# Side-chain choices in a minibinder for PilL

The starting design is a 66-residue minibinder that lays a strand and a helix against its target, the bacterial integrating conjugative element protein PilL (PFGI-1 class). All structures and outcomes here are computed predictions, not laboratory measurements.

Target sequence: MRNMLSKALCALLLIPAMSFAQDLSTPKPYIIDPLALYARTVYPEDVTTVGEAIRYLLEPTGYQLVTAYPAPSDAISLVNQRIPPIAKVHRTMPVIDAVQLLIGLDNWVVIDRNHKLISVSEKKS

Starting binder: QDEDFSSYEVVEDGVIVTALVEFLNGRGSRRVRATFFFPLDESPETLARRASRLLAREELERLRRQ

Computed backbone of the complex, before any changes:
Amino acid sequence: MRNMLSKALCALLLIPAMSFAQDLSTPKPYIIDPLALYARTVYPEDVTTVGEAIRYLLEPTGYQLVTAYPAPSDAISLVNQRIPPIAKVHRTMPVIDAVQLLIGLDNWVVIDRNHKLISVSEKKS
Amino acid sequence: QDEDFSSYEVVEDGVIVTALVEFLNGRGSRRVRATFFFPLDESPETLARRASRLLAREELERLRRQ
């Protein structure tokens, strides 16, 4: 707060009326989080690996699954595993929850929300 | 609030990228931020995406050593 007022004061001659501090706790603009939307977790028959399932889930969200360097070095091994049965127990769930189940609850989902990138990594190498 | 966004700045010799990456698992979440410098041999947007992936890779290697 006070640092912004000091900076604004240095620019007073250019925008004096605009220097009136409105450093309110303004909520960020409303943004729908695509990863929180519900997706069907009933995968097509030709979707058999974790990576294929993740890409299927992410298709409507605009997020991209990245596994090539410089993605986490163990992302490839995770995405090539078979879809675990626990990931198919429910018919729908939020996209991010489905991804977490596909890779295992203890493993990392790594997200860059600004560029809509997702990768995955094991907790232990 | 501004700390929650990745950004880049094109400078004379390249691109300065501040990357922000979120890590989720069943125990919780954490956010990690770092600043990178790249020569401008690709588009700034491509370099910014690379920075976030490099940050993720470096942080995961650090976590595995614990």

The binder's second strand and the following loop form backbone hydrogen bonds from Glu22, Leu24 and Gly26 to target Ile111, Val109 and Leu105, respectively. Its helix covers the target loop around Pro70 and reaches target Trp108 and Asp112. Salt bridges join binder Glu22 to target Arg113, and binder Arg64 to target Asp74.

Each round makes replacements in the parent sequence, the best binder so far, and is judged against it.

## Round 1: R30P+R53A

What happens when binder Arg30, which grazes target Trp108, becomes proline, and Arg53, which rests on target Val66, Pro70 and Leu117, becomes alanine?

Predicted binding is reduced, no reliable pose emerges, and the parent sequence stays. Proline may disturb the binder's third strand, and alanine would give up most of arginine's packing, so either could be responsible.

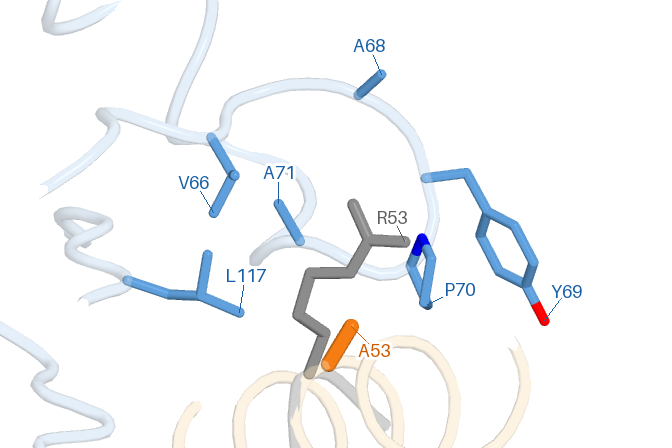
R53A overlaid on the parent pose, with the old side chain gray, the new one orange, and target residues including Val66, Pro70 and Leu117 blue. Here and below, any dashes link polar atoms that lie close in one sampled model; only those that persist from model to model count as bonds in the text.

## Round 2: V21Y+R53V

What if binder Arg53 becomes valine instead, while Val21, at the fringe of target Val110 and Ile111, becomes tyrosine?

This pair also underperforms in silico and is dropped, its placement uncertain. Valine may be too short to reach target Val66 and Pro70, and it suits helices poorly, but the tyrosine could also contribute.

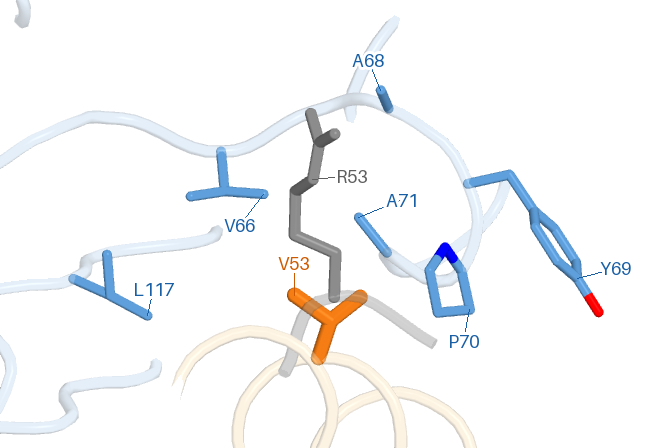
R53V beside target Val66, Pro70 and Leu117.

## Round 3: S52K

Binder Ser52 sits against target Asp112 and hydrogen-bonds to it. How does lysine fare there?

The variant is expected to be a weaker binder and is discarded. No convincing pose is found. Although lysine complements aspartate's charge, it is probably too long for this close approach.

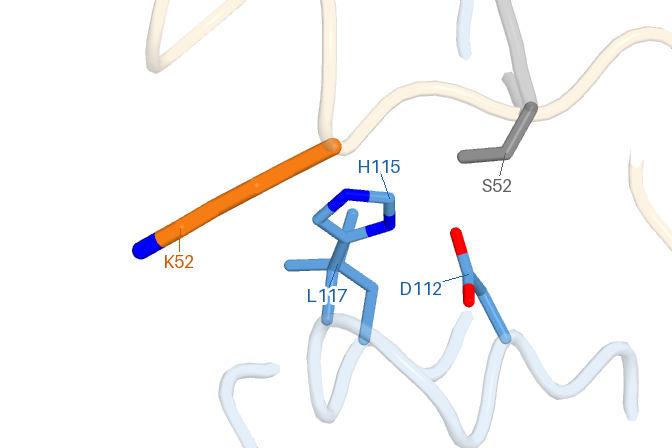
S52K overlaid on the parent pose near target Asp112, His115 and Leu117.

## Round 4: N25T

Binder Asn25 leans on target Trp108. What does threonine do in its place?

Predicted binding is essentially unchanged, so asparagine stays. Threonine touches the same ring, suggesting that either small side chain serves. Elsewhere, binder Arg53 gains hydrogen bonds to the backbone of target Ala68 and Tyr69, without evident benefit.

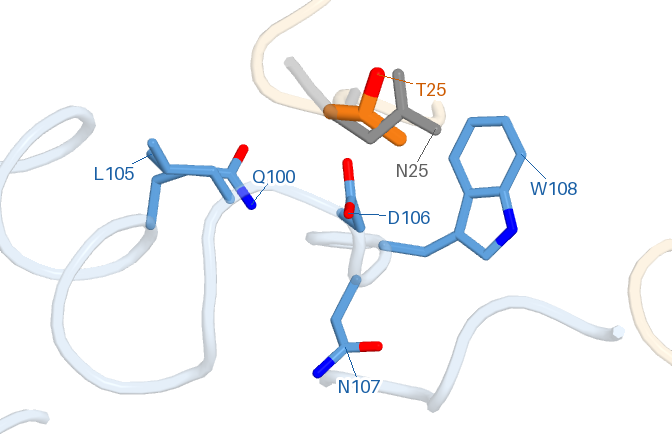
N25T near target Asp106, Asn107 and Trp108.

## Round 5: L60I

Binder Leu60 lies against target Pro72, Trp108 and Ser121. How does its isomer compare?

Isoleucine outperforms leucine in silico and enters the parent sequence. It touches the same residues, while binder Arg53 loses contact with target Leu117. The different branching may fit better, but the contacts do not explain the gain.

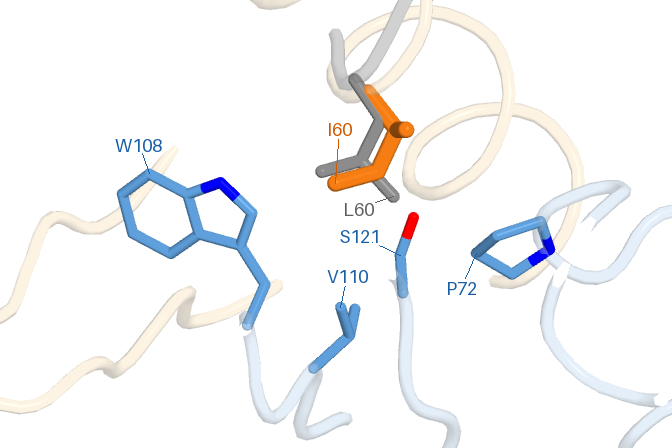
L60I among target Pro72, Trp108, Val110 and Ser121.

## Round 6: F23Y+N25E

Binder Phe23 covers target Trp108 and Val110, and binder Asn25 also meets that tryptophan. What follows when they become tyrosine and glutamate?

Predicted binding is sharply reduced, with no dependable pose, and neither replacement is kept. A hydroxyl or a charge may be costly to bury against this nonpolar patch, though their effects cannot be separated.

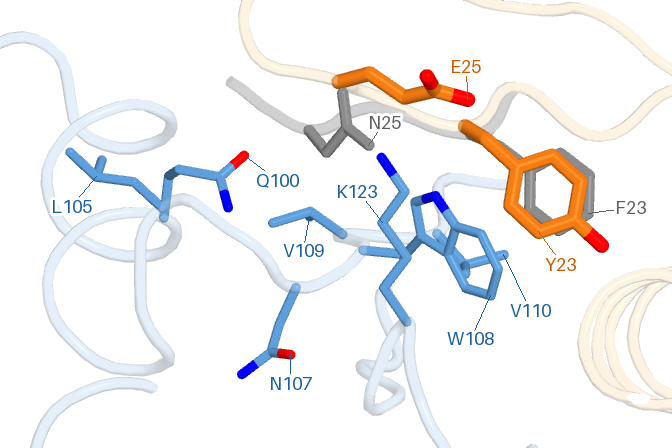
F23Y+N25E near target Trp108, Val109 and Val110.

## Round 7: S6Q+R64Y

Binder Ser6 touches target Asn114, while binder Arg64 forms a salt bridge with target Asp74 and a hydrogen bond with Ser121. How do glutamine and tyrosine compare?

A much weaker binder is expected, and the parent sequence stands. The variant cannot be placed with confidence. Losing the salt bridge is a plausible cause, although the glutamine may share the blame.

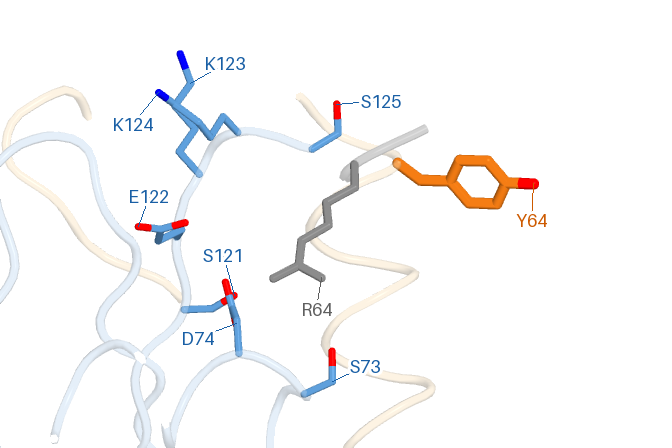
R64Y overlaid on the parent pose near target Asp74, Ser121 and Glu122.

## Round 8: R53M

Binder Arg53 now rests on target Val66 and Pro70. What does methionine make of this site?

Predicted binding is greatly improved, and R53M is carried forward. Methionine keeps both contacts and adds target Ala71 and Leu117. Binder Ala56 gains target Val110, while binder Leu24 and Ile60 lose their packing against target Ile111 and Pro72, respectively. This largely nonpolar site seems to favor a long, flexible, uncharged side chain, consistent with the alanine and valine results.

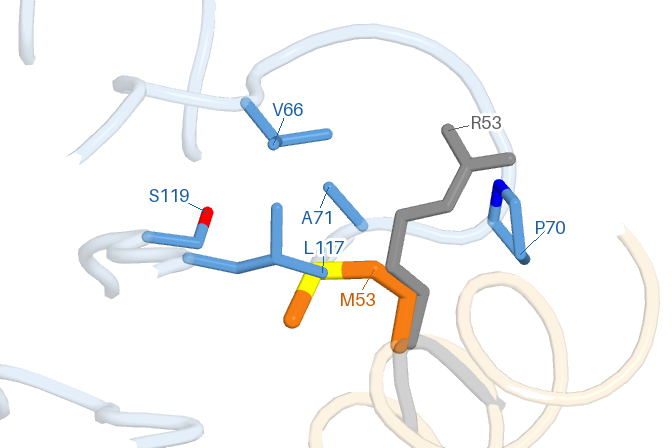
R53M near target Val66, Pro70, Ala71 and Leu117, with the old binder overlaid on the new pose.

## Round 9: F23L+A48M

What if binder Phe23, on target Trp108 and Val110, becomes leucine, and binder Ala48, which scarcely reaches target His115, becomes methionine?

The pair outperforms the parent sequence in silico, and both are adopted. Leucine retains phenylalanine's partners, and the new methionine settles against target His115. Binder Asp4 and Ser6 gain backbone hydrogen bonds to target Asn114, binder Met53 reaches target Val110, and binder Ala56 and Arg57 lose target Pro72. Better nonpolar packing may explain the gain, but neither replacement can be credited alone.

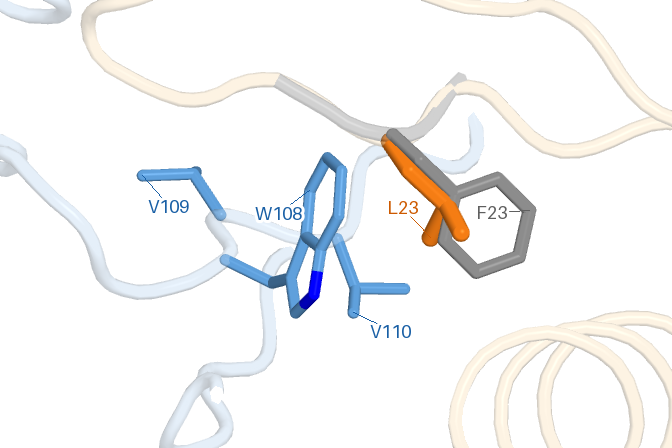
F23L beside target Trp108, Val109 and Val110.

## Round 10: D4R

Binder Asp4 makes a backbone hydrogen bond to target Asn114. Does reversing its charge matter?

The variant performs about the same in silico and is not adopted. Arginine preserves the bond, presumably because a backbone contact depends little on the side chain.

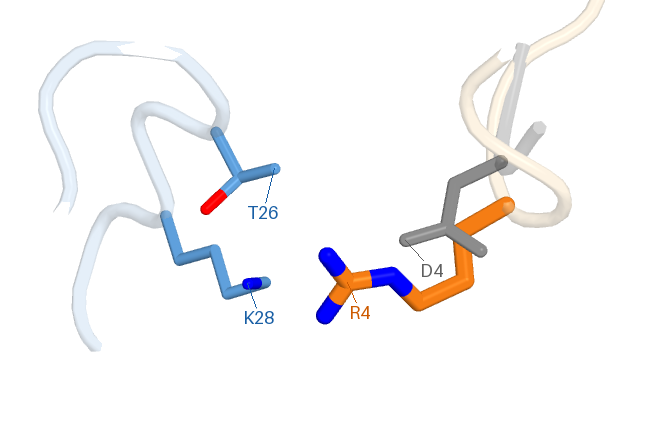
D4R with target Thr26 and Lys28.

## Round 11: F5R+S52A

Binder Phe5 only brushes target Asn114, whereas binder Ser52 hydrogen-bonds to target Asp112. What comes of arginine and alanine here?

Predicted binding holds steady, and the parent sequence stays. The arginine remains peripheral, and the alanine touches target Asp112 without the hydrogen bond. Binder Leu54 gains contact with target Tyr69, which might offset that loss.

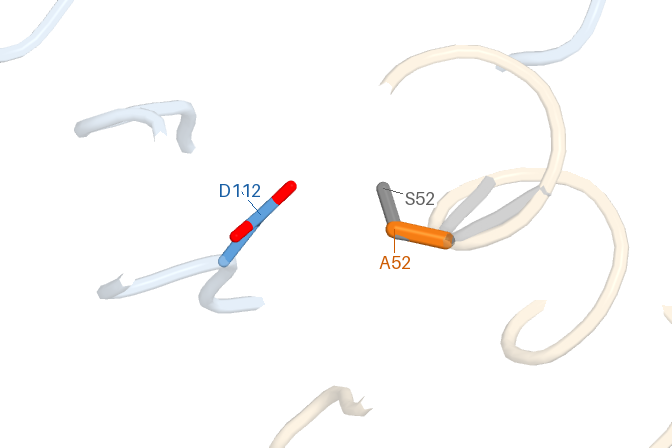
S52A beside target Asp112, with the old binder overlaid on the new pose.

## Round 12: V10I+S52A

What if the same serine replacement accompanies isoleucine at binder Val10, which has no lasting target contact?

A comparable binder is expected, so neither is retained. The isoleucine likewise finds no steady partner, and the alanine still meets target Asp112. Binder Leu54 again reaches target Tyr69, while binder Ser6 loses its packing against target Asn114. Position 10 probably lies too far from the interface to matter much.

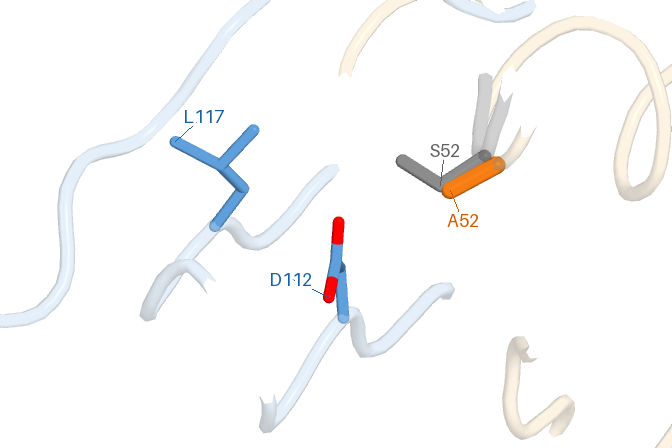
S52A near target Asp112 and Leu117.

## Round 13: D4R+L20Y

Binder Asp4 bonds through its backbone to target Asn114, and binder Leu20 skims target Asp112 and Asn114. How do arginine and tyrosine fare together?

Predicted binding is about level, leaving the parent sequence in place. The backbone bond persists and the tyrosine stays marginal, which may explain the tie. Binder Glu22 and Arg30 gain packing against target Arg113 and Trp108, respectively, while binder Met53 loses target Val110.

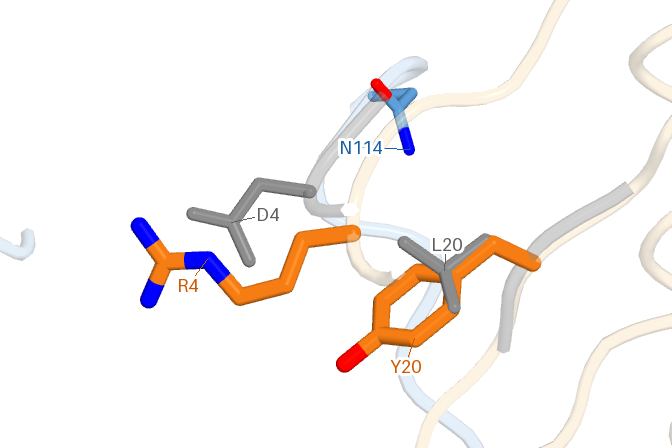
D4R+L20Y with target Asn114.

## Round 14: S52A

What happens when the only change removes binder Ser52's hydroxyl, its hydrogen-bonding link to target Asp112?

Alanine roughly matches serine in silico, and serine stays. Contact with the aspartate survives and binder Leu54 gains target Tyr69, while binder Ser6 and Met48 lose packing against target Asn114 and His115, respectively. Taken with the lysine result, this suggests that small size matters more here than the hydrogen bond.

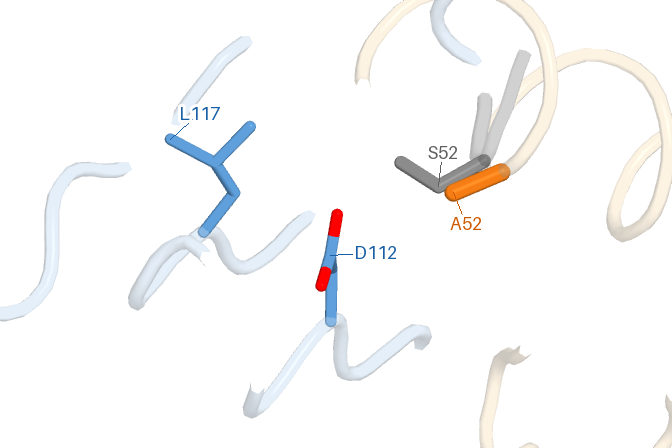
S52A beside target Asp112 and Leu117.

## Round 15: F5Q+G26N

Binder Phe5 grazes target Asn114, and binder Gly26 pairs backbones with target Leu105. What do glutamine and asparagine bring?

Predicted binding is effectively unchanged, and the pair is set aside. The glutamine stays peripheral. The asparagine keeps the backbone bond, rests on target Leu105 and hydrogen-bonds to target Asp106, which binder Asn25 now also engages. These new polar contacts may merely repay the cost of displacing water.

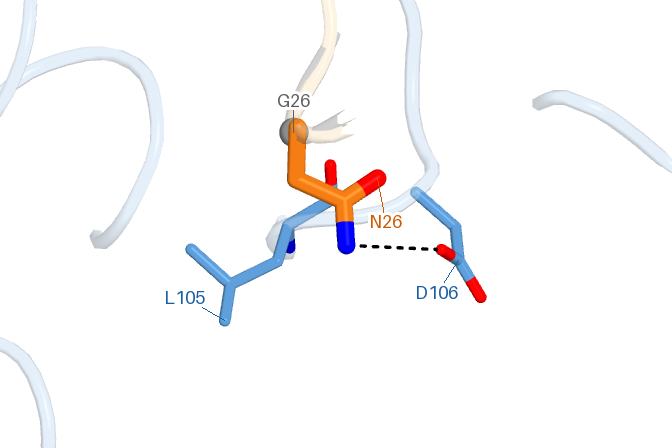
G26N next to target Leu105 and Asp106.

## Round 16: F5R

How does arginine alone fare in place of binder Phe5, at the edge of target Asn114?

The variant is expected to bind about as well as the parent sequence, which is kept. Arginine makes the same glancing contact, so this side chain probably contributes little.

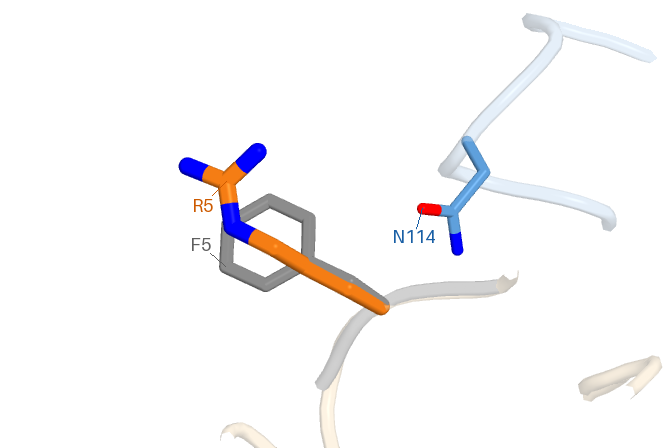
F5R near target Asn114.

## Which design comes out ahead?

The best design carries F23L+A48M+R53M+L60I and is expected to be a much stronger binder than the starting design. Its interface is predicted with confidence.

Final binder: QDEDFSSYEVVEDGVIVTALVELLNGRGSRRVRATFFFPLDESPETLMRRASMLLAREEIERLRRQ

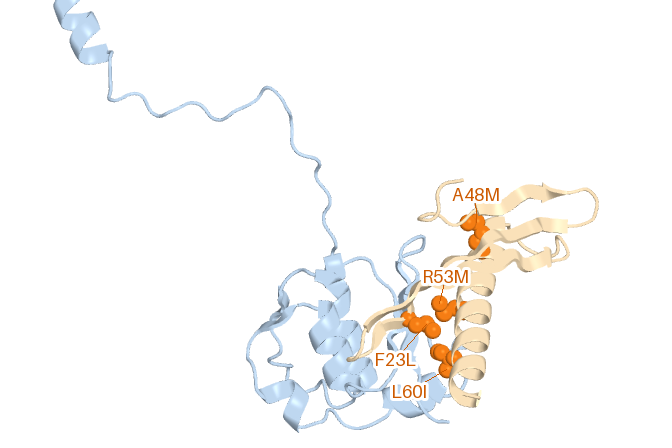
The final complex, with the target pale blue, the binder pale orange and the side chains that differ from the start as orange spheres.

## What does PilL want from a binder?

The predictions favor backbone pairing through binder positions 22, 24 and 26, flanked by nonpolar packing. The clearest preference is for a long, uncharged side chain, methionine, at binder position 53, facing target Val66, Pro70 and Ala71. Isoleucine is favored at binder position 60, against target Trp108. Binder Leu23 and Met48 are favored as a pair, covering target Trp108, Val110 and His115.

Binder position 52 does best small, as serine or alanine, and lysine there is disfavored. Binder Arg64 seems worth keeping opposite target Asp74. Short side chains at binder position 53 and added polarity at 23 and 25 look best avoided, though these cautions, like the case for Arg64, rest on paired replacements. The changes tried at binder positions 4, 5, 10 and 20 bring no predicted gain, and neither do extra hydrogen bonds around target Asp106.